# Redesigning a minibinder against a Bosea response regulatory domain

The target is a response regulatory domain-containing protein from an unclassified Bosea.

Target sequence: MSSLVVLVVEDDAMIRMDVVSMIEDAGIEVVEASNADEAILLLESRPEITVVFTDIEMPGSMNGLKLAFAVRDRWPPVTIIIASGRIRPQPDEMPTDVTFLRKPYSEASVMEAVRRAA

Starting binder sequence: NNKKKKEEEEEEEEEKLELYIAAMRRIVKRVKKALKEGRVDRAKKLEIWAILMLLNAKKETPNPDELEKLLEKILEIMKKYDEDNGDDDDEE

Structure prediction before any mutation:
């Protein structure tokens, strides 16, 4: 059993720190990214990443849904957790085998999703 | 269409505020836990984080009142801890 390494992708620094704290407090290693482009670079350089937690609503060249498709395509073993509040993608609009969390998420729901990836 | 776009922007602002409020409530709980466990430096870091969260929220949301109340709660928790443990209660 490999240890979990979670990449948290979130453009808002305060929200990102909140999610990171939840996961780190449980003793799980976290890598941070503020946008999808940074997340891709980290995935390319850090093969130990086993989980991607991403906000679907991110500004920039690539939103979280496009990021999730790229992760499923290029890193199939990686578990994908998508957080969204307003946007409710249909199942056929999401990559396969993703975990979906509705905002505002609870610490319990985040940790359940992360631990399920183990 | 202008009215629909304005309503969508307001919904996005409310979603972000809800996340900030939830995060701040977690900070309140984490401050209490850190102090109970004797981790004063962690509690002070969390207090700084709460201050930064409020300052950032004031730039992006018109109604920070709930965040201000939560920060006031954090500050009172820290003040009470200092009164009980920090200065040995020396009189002046």
């Amino acid at each position: 059993m490999s240890s979990l390494v979670v990449l948290v992708v979130e453009d808002d620094a305060m929200i990102r720190m909140d999610v990171v704290s939840m996961i780190e407090d449980a003793g799980i290693e976290v890598v941070e990214a503020s946008n999808a482009d940074e997340a891709i670079l980290l995935l390319e350089s850090r093969p130990e990443i086993t989980v991607v937690f991403t906000d679907i609503e991110m500004p920039g060249s690539m939103n979280g849904l496009k990021l999730a498709f790229a992760v499923r395509d290029r890193w199939p073993p990686v578990t994908i957790i998508i957080a969204s509040g307003r946007i409710r993608p249909q199942p056929d609009e999401m990559p396969t085998d993703v975990t979906f969390l509705r905002k505002p998420y609870s610490e319990a729901s985040v940790m359940e999703a992360v631990r399920r990836a183990a | 269409n202008n009215k629909k776009k304005k309503e969508e922007e307001e919904e996005e602002e409310e979603e972000k505020l809800e996340l900030y409020i939830a995060a701040m409530r977690r900070i309140v709980k984490r401050v209490k836990k850190a102090l109970k466990e004797g981790r004063v430096d962690r509690a002070k870091k969390l207090e700084i984080w709460a201050i930064l969260m409020l300052l950032n929220a004031k730039k992006e949301t018109p109604n920070p009142d709930e965040l201000e109340k939560l920060l006031e709660k954090i500050l009172e928790i820290m003040k009470k801890y200092d009164e009980d443990n920090g200065d040995d209660d020396d009189e002046e």

Every structure and binding outcome described here is computed, not measured.

## Design 1: I27F/N56H

With I27F/N56H, the binder is predicted to hold the target more tightly than the starting sequence does. On the binder's first helix, I27 has no steady partner, whereas F27 reaches target M17 and S21. On the second helix, N56 rests only against target M14, while H56 also covers D12 and A13 and hydrogen-bonds to D12.

Both rings plausibly fill space that the smaller side chains leave open, though they arrive together and neither can take the credit alone. This design becomes the template.

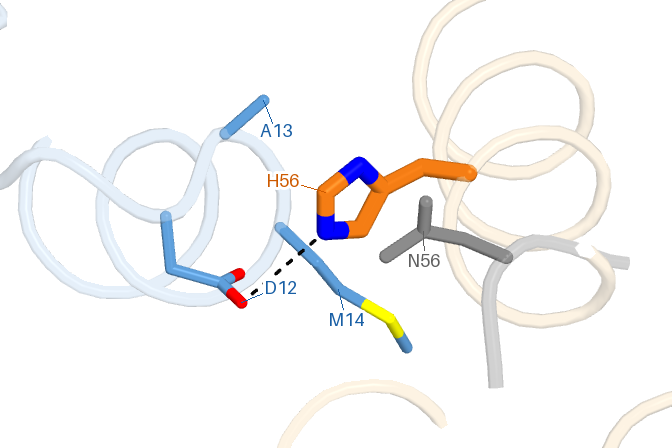
N56H beside target D12, A13 and M14, with the old side chain gray, the new one orange and the target residues blue. The close-ups each come from a single predicted structure, whose polar contacts are dashed; the text goes by what most predictions agree on, which may be fewer bonds.

## Design 2: R42K

In the calculation, R42K appears to compromise binding severely. From the binder's second helix, R42 forms salt bridges with target E24 and D25 and hydrogen-bonds to the backbone of S21. Lysine keeps only the D25 bridge, and binder Y20 and M24 come away from target M14. Since the charge is unchanged, the likely difference is arginine's guanidinium group, which can serve several acceptors at once. The template keeps R42.

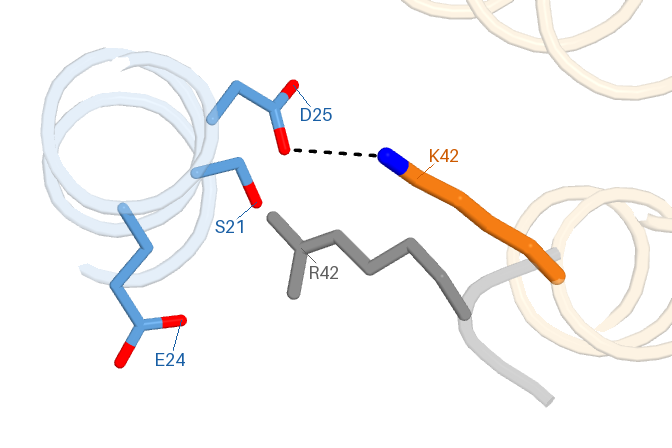
R42K with target S21, E24 and D25.

## Design 3: E15A/A57N

With the template as the baseline, E15A/A57N sharply lowers predicted affinity. Binder E15, on the first helix, pairs with target R86 in the template, and A57, on the second, just grazes target M14. The variant cannot be placed reliably on the target, so its contacts are unknown. Losing a salt bridge or bringing an amide near the methionine could each be costly, and neither replacement is kept.

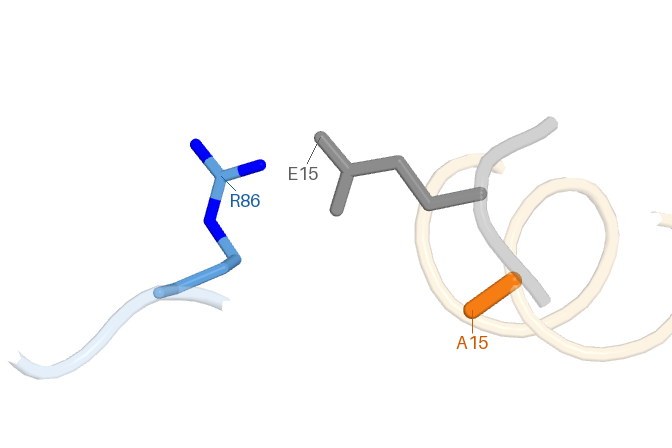
E15A near target R86, with the variant laid onto the template's pose.

## Design 4: R30N

The binder bearing R30N is expected to engage the target far less tightly than the template does. R30, on the binder's first helix, bridges to target D18, D25 and E107, hydrogen-bonds to the D18 backbone and lies along S21, M22 and D25. Asparagine only brushes D25. It is probably too short for this acidic cluster, and it brings no complementary charge. R30 stays.

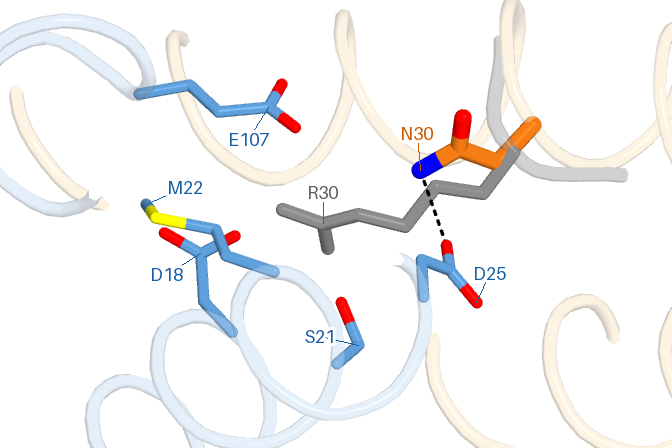
R30N among target D18, S21, M22, D25 and E107.

## Design 5: L19F/K45R

Introduced into the template, L19F/K45R is a large setback for predicted binding. On the binder's first helix, L19 sits against target K103 and P104, and phenylalanine keeps P104 while trading K103 for I15. On the second helix, K45 has a salt bridge to target E24, which arginine reduces to a glancing contact. Either the ring's bulk or the lost bridge could be responsible, and both replacements are dropped.

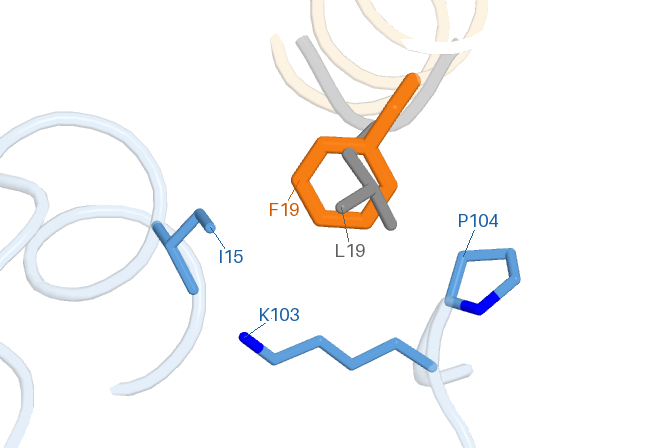
L19F with target I15, K103 and P104.

## Design 6: L19D

L19D comes out as a steep regression from the template in computed affinity. The aspartate gains a salt bridge to target K103 and touches I15, but gives up leucine's contact with P104. Binder Y20 and M24 also lose target M14, and binder F27 loses target S21. The new ion pair may not repay the cost of stripping water from a carboxylate beside nonpolar groups. The template is unchanged.

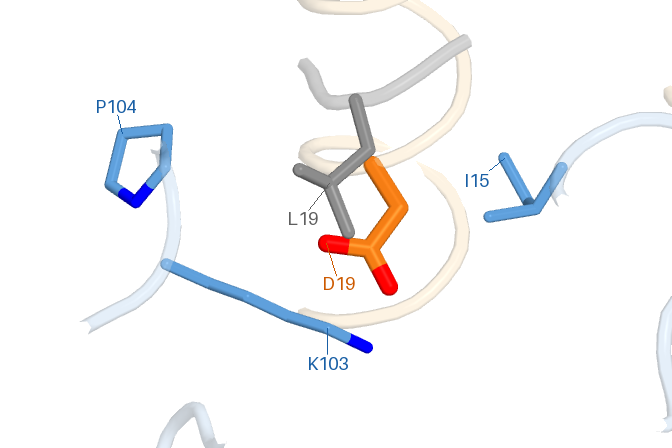
L19D with target I15, K103 and P104.

## Design 7: E15R/Y20N

With E15R/Y20N, the modelled binder holds the target much less tightly. Binder position 15 now presents a positive charge to target R86, its former salt-bridge partner. Further along the first helix, Y20 hydrogen-bonds to target D12 and spreads over D12, M14 and I15, whereas asparagine retains only M14. Binder H56 loses its hydrogen bond to D12 as well. Repulsion and lost coverage may both contribute, and the pair is discarded.

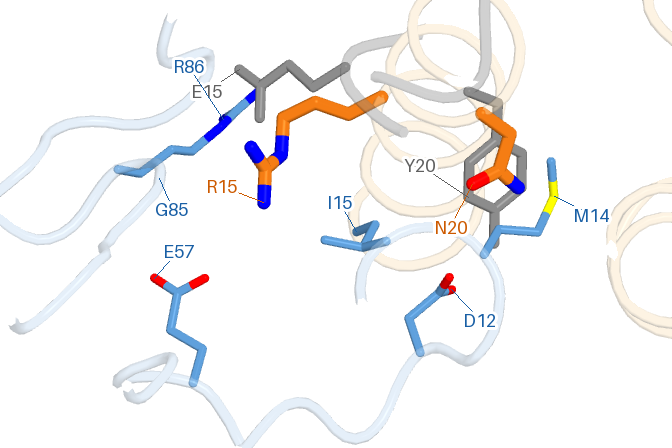
Y20N and E15R with target D12, M14, I15, E57, G85 and R86.

## Design 8: R30K/R42S

By the prediction, R30K/R42S appears to weaken binding. Binder K30 keeps a bridge to target D25 and finds the S21 backbone, but lacks arginine's bridges to D18 and E107. Binder S42 has no lasting contact, and the binder shifts on the target.

The penalty is smaller than for R42K alone. The shift may allow some compensation, but the contacts do not settle this. Both arginines remain in the template.

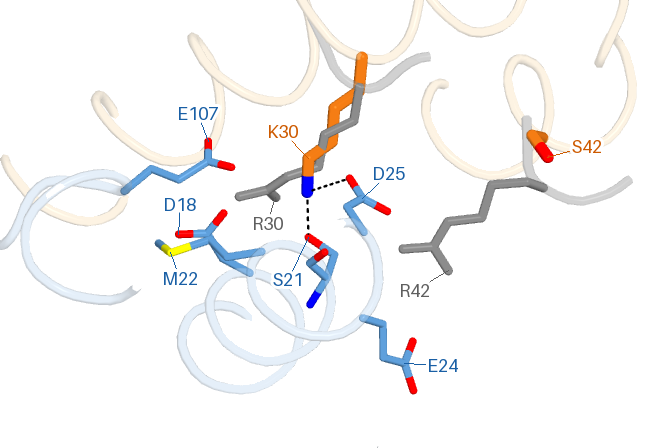
R30K and R42S with target D18, S21, M22, E24, D25 and E107.

## Design 9: M53L

Relative to the template, M53L greatly lowers computed affinity. M53, on the binder's second helix, lies against target M14 and M17, and leucine reaches only M14. Binder W49 picks up M14, but binder M24 loses it, and the bridge from binder E15 to target R86 goes too. Both side chains are hydrophobic, so shape is the likelier cause: the shorter, branched leucine seems unable to span the target's methionines. M53 is retained.

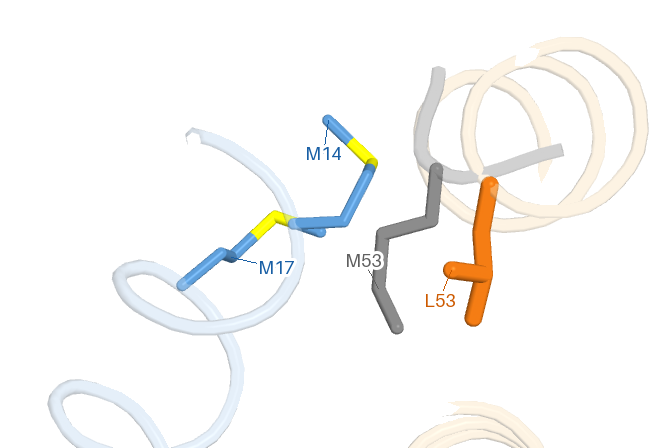
M53L against target M14 and M17.

## Design 10: R30H/M53Y

The binder bearing R30H/M53Y is predicted to engage the target far more weakly than the template does. Binder H30 still lies along target S21, M22 and D25 and hydrogen-bonds to E107, but arginine's salt bridges are gone. New bridges from binder K29 and K33, to target E107 and D25 respectively, do not rescue the design.

Binder Y53 keeps contact with target M14 and M17, while binder Y20 loses target D12. Position 30 is the obvious suspect, but the larger ring at 53 cannot be cleared. Neither replacement goes forward.

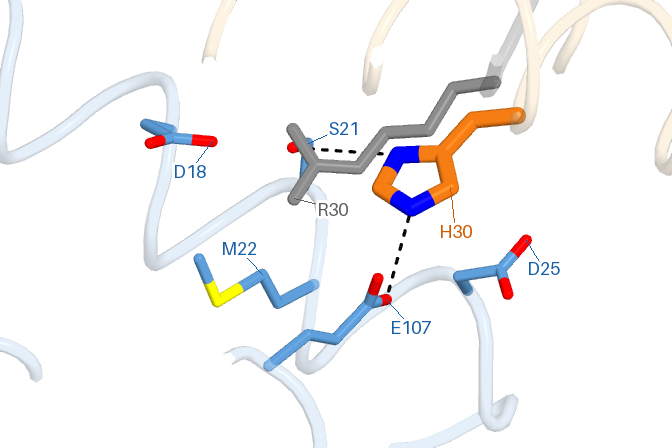
R30H among target D18, S21, M22, D25 and E107.

## Design 11: R30G

Placed in the template, R30G is a major setback for modelled binding. Glycine makes none of arginine's contacts with the acidic cluster, and binder F27 slips from target M17 toward D18. Binder K33 again bridges to target D25 without making up the loss. Glycine may also loosen the helix, although the R30N result suggests that removing arginine is explanation enough. The template stands.

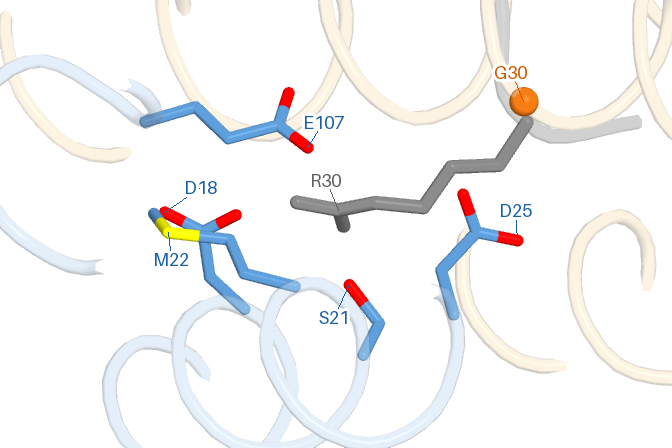
R30G with target D18, S21, M22, D25 and E107.

## Design 12: R30Q/R42Q

R30Q/R42Q registers as a regression from the template in predicted affinity. Binder Q30 offers only a hydrogen bond to target D25, and Q42 finds no stable partner. Neutral glutamine cannot reproduce the arginines' salt bridges, which probably accounts for the loss. The pose moves, bringing binder E18 against target P104. As in design 8, a shift accompanies a milder penalty than the single replacements incur, and the pair is not kept.

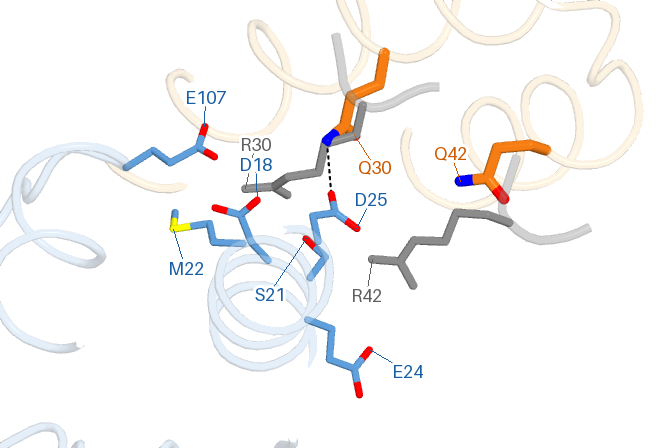
R30Q and R42Q with target D18, S21, M22, E24, D25 and E107.

## Design 13: L19A

With L19A, the binder is predicted to bind about as tightly as the template. Alanine gives up leucine's contacts with target K103 and P104 and only skims I15, with no other contacts changing. Leucine's packing therefore seems to add little. This also suggests that L19D suffers from what aspartate brings, more than from the absence of leucine. With no gain, the template keeps L19.

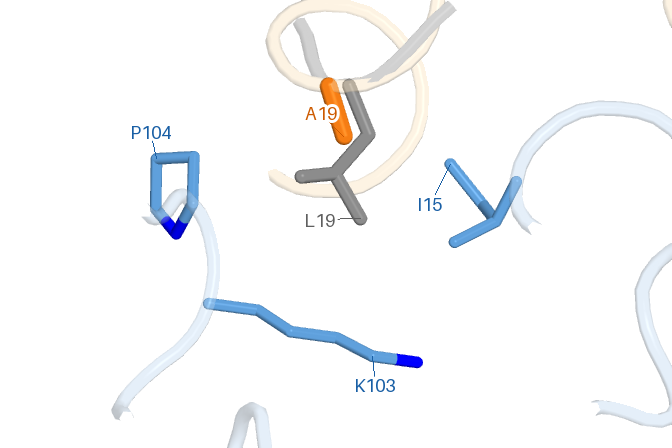
L19A with target I15, K103 and P104.

## Design 14: L19W/M24Q

As modelled, L19W/M24Q appears to compromise binding badly. Binder W19 covers more than leucine does, reaching target I15, K103, P104 and Y105. On the same helix, however, Q24 loses the contact M24 makes with target M14. The bridge from binder R30 to target D25 and the hydrogen bond from binder H56 to target D12 also disappear. Tryptophan may disturb the fit, or glutamine may be too polar for its site. Both are set aside.

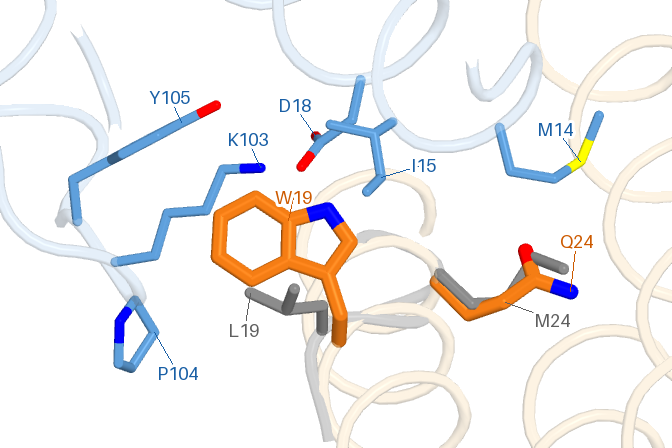
L19W and M24Q with target M14, I15, D18, K103, P104 and Y105.

## Design 15: F27W

Against the template baseline, F27W lowers expected affinity. Where phenylalanine rests on target M17 and S21, tryptophan lies on M14 and D18 and hydrogen-bonds to D18. Meanwhile binder R30 loses its bridge to target D18, and binder R42 its bridge to target E24. The larger ring apparently gains its contacts at the expense of more useful ones, so F27 stays.

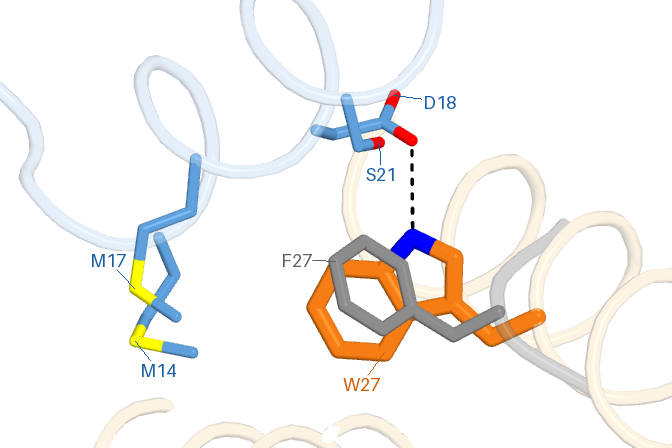
F27W with target M14, M17, D18 and S21.

## Design 16: R42K/M53F

The binder bearing R42K/M53F is computed to engage the target much less tightly than the template does. Binder K42 again holds only target D25, and binder F53, like leucine before it, touches target M14 but misses M17. R42K is already very damaging alone, so the phenylalanine's own effect cannot be read here. Neither replacement is adopted.

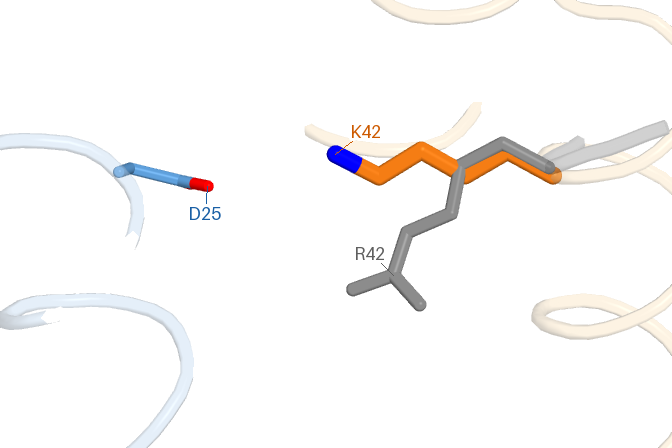
R42K near target D25, with the old binder laid onto the new pose.

## Design 17: R26G/F27Y

Introduced into this binder, R26G/F27Y is a heavy setback for predicted binding. R26, on the binder's first helix, bridges to target D18 and leans on M22, and glycine does neither. Binder Y27 lies against target D18 instead of M17 and S21, and the pose shifts. Tyrosine thus leaves phenylalanine's site much as tryptophan does, but its effect cannot be separated from the lost arginine. The template is unchanged.

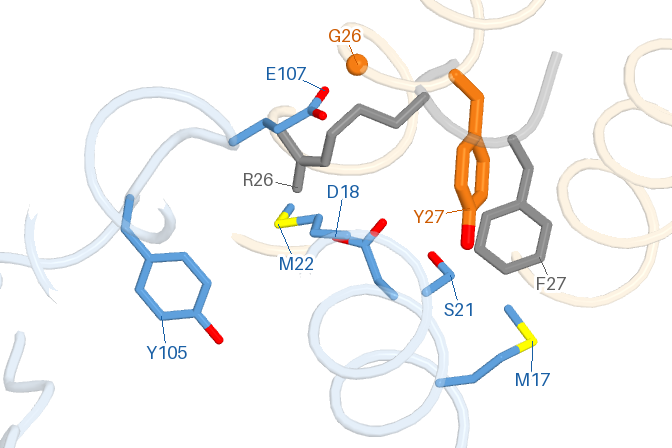
F27Y and R26G with target M17, D18, S21, M22, Y105 and E107.

## Design 18: L67I

L67I comes out as an improvement on the template in predicted affinity. Position 67 lies on the binder's third helix, and both leucine and isoleucine only graze target M14. Binder R30 even loses its salt bridge to target D25, so the contacts do not explain the gain. A subtle change in packing between the binder's helices is one possibility. The replacement is kept.

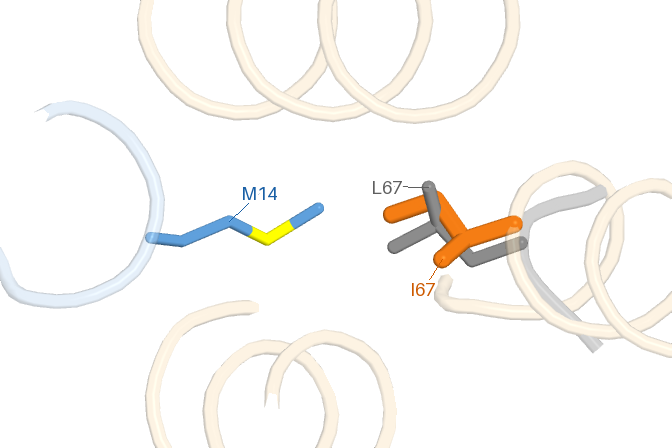
L67I near target M14.

## What the predictions favor against this target

The best design is design 18, which carries I27F/N56H/L67I. Its interface is modelled with confidence, and its predicted binding is far better than that of the starting binder.

Final binder sequence: NNKKKKEEEEEEEEEKLELYIAAMRRFVKRVKKALKEGRVDRAKKLEIWAILMLLHAKKETPNPDEIEKLLEKILEIMKKYDEDNGDDDDEE

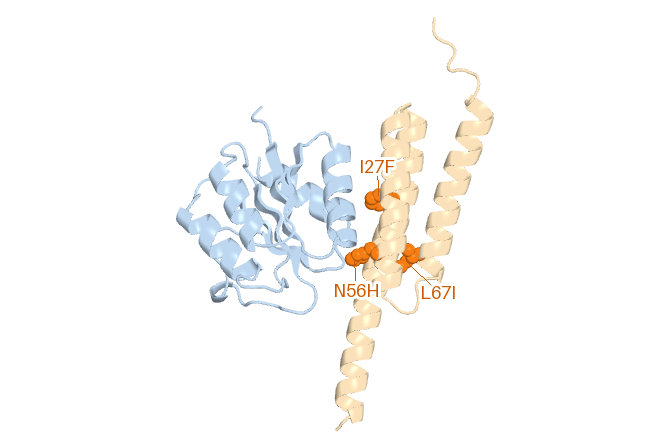
The final complex, with the target pale blue, the binder pale orange and the side chains that differ from the start as orange spheres.

Opposite the target's acidic D18, E24, D25 and E107, the predictions favor arginine at binder positions 30 and 42, where it reaches carboxylates and backbone together. Every design that replaces either one fares worse, even with lysine. Binder R26 and K45 add salt bridges, though neither is tested alone. An acidic side chain near target R86 also seems suitable, a role filled by binder E15 in the earlier template and by binder E12 in the final model.

Around target M14 and M17, the predictions favor closely fitted nonpolar side chains: phenylalanine over tryptophan at binder position 27 and methionine over leucine at 53, with M24, W49 and L52 completing the patch. Beside it, binder Y20 and H56 combine ring packing with hydrogen bonds to target D12. At the fringe, isoleucine is preferred to leucine at binder position 67.

The changes to avoid are shortening or neutralizing the key arginines, enlarging the ring at 27 and placing aspartate at 19, where leucine and alanine serve about equally. Designs with an aromatic residue at 19 also fare poorly, though always alongside another replacement. A new contact is worth judging by what it displaces, since many of the designs predicted to bind more weakly gain one while pulling binder Y20 or M24 away from target M14.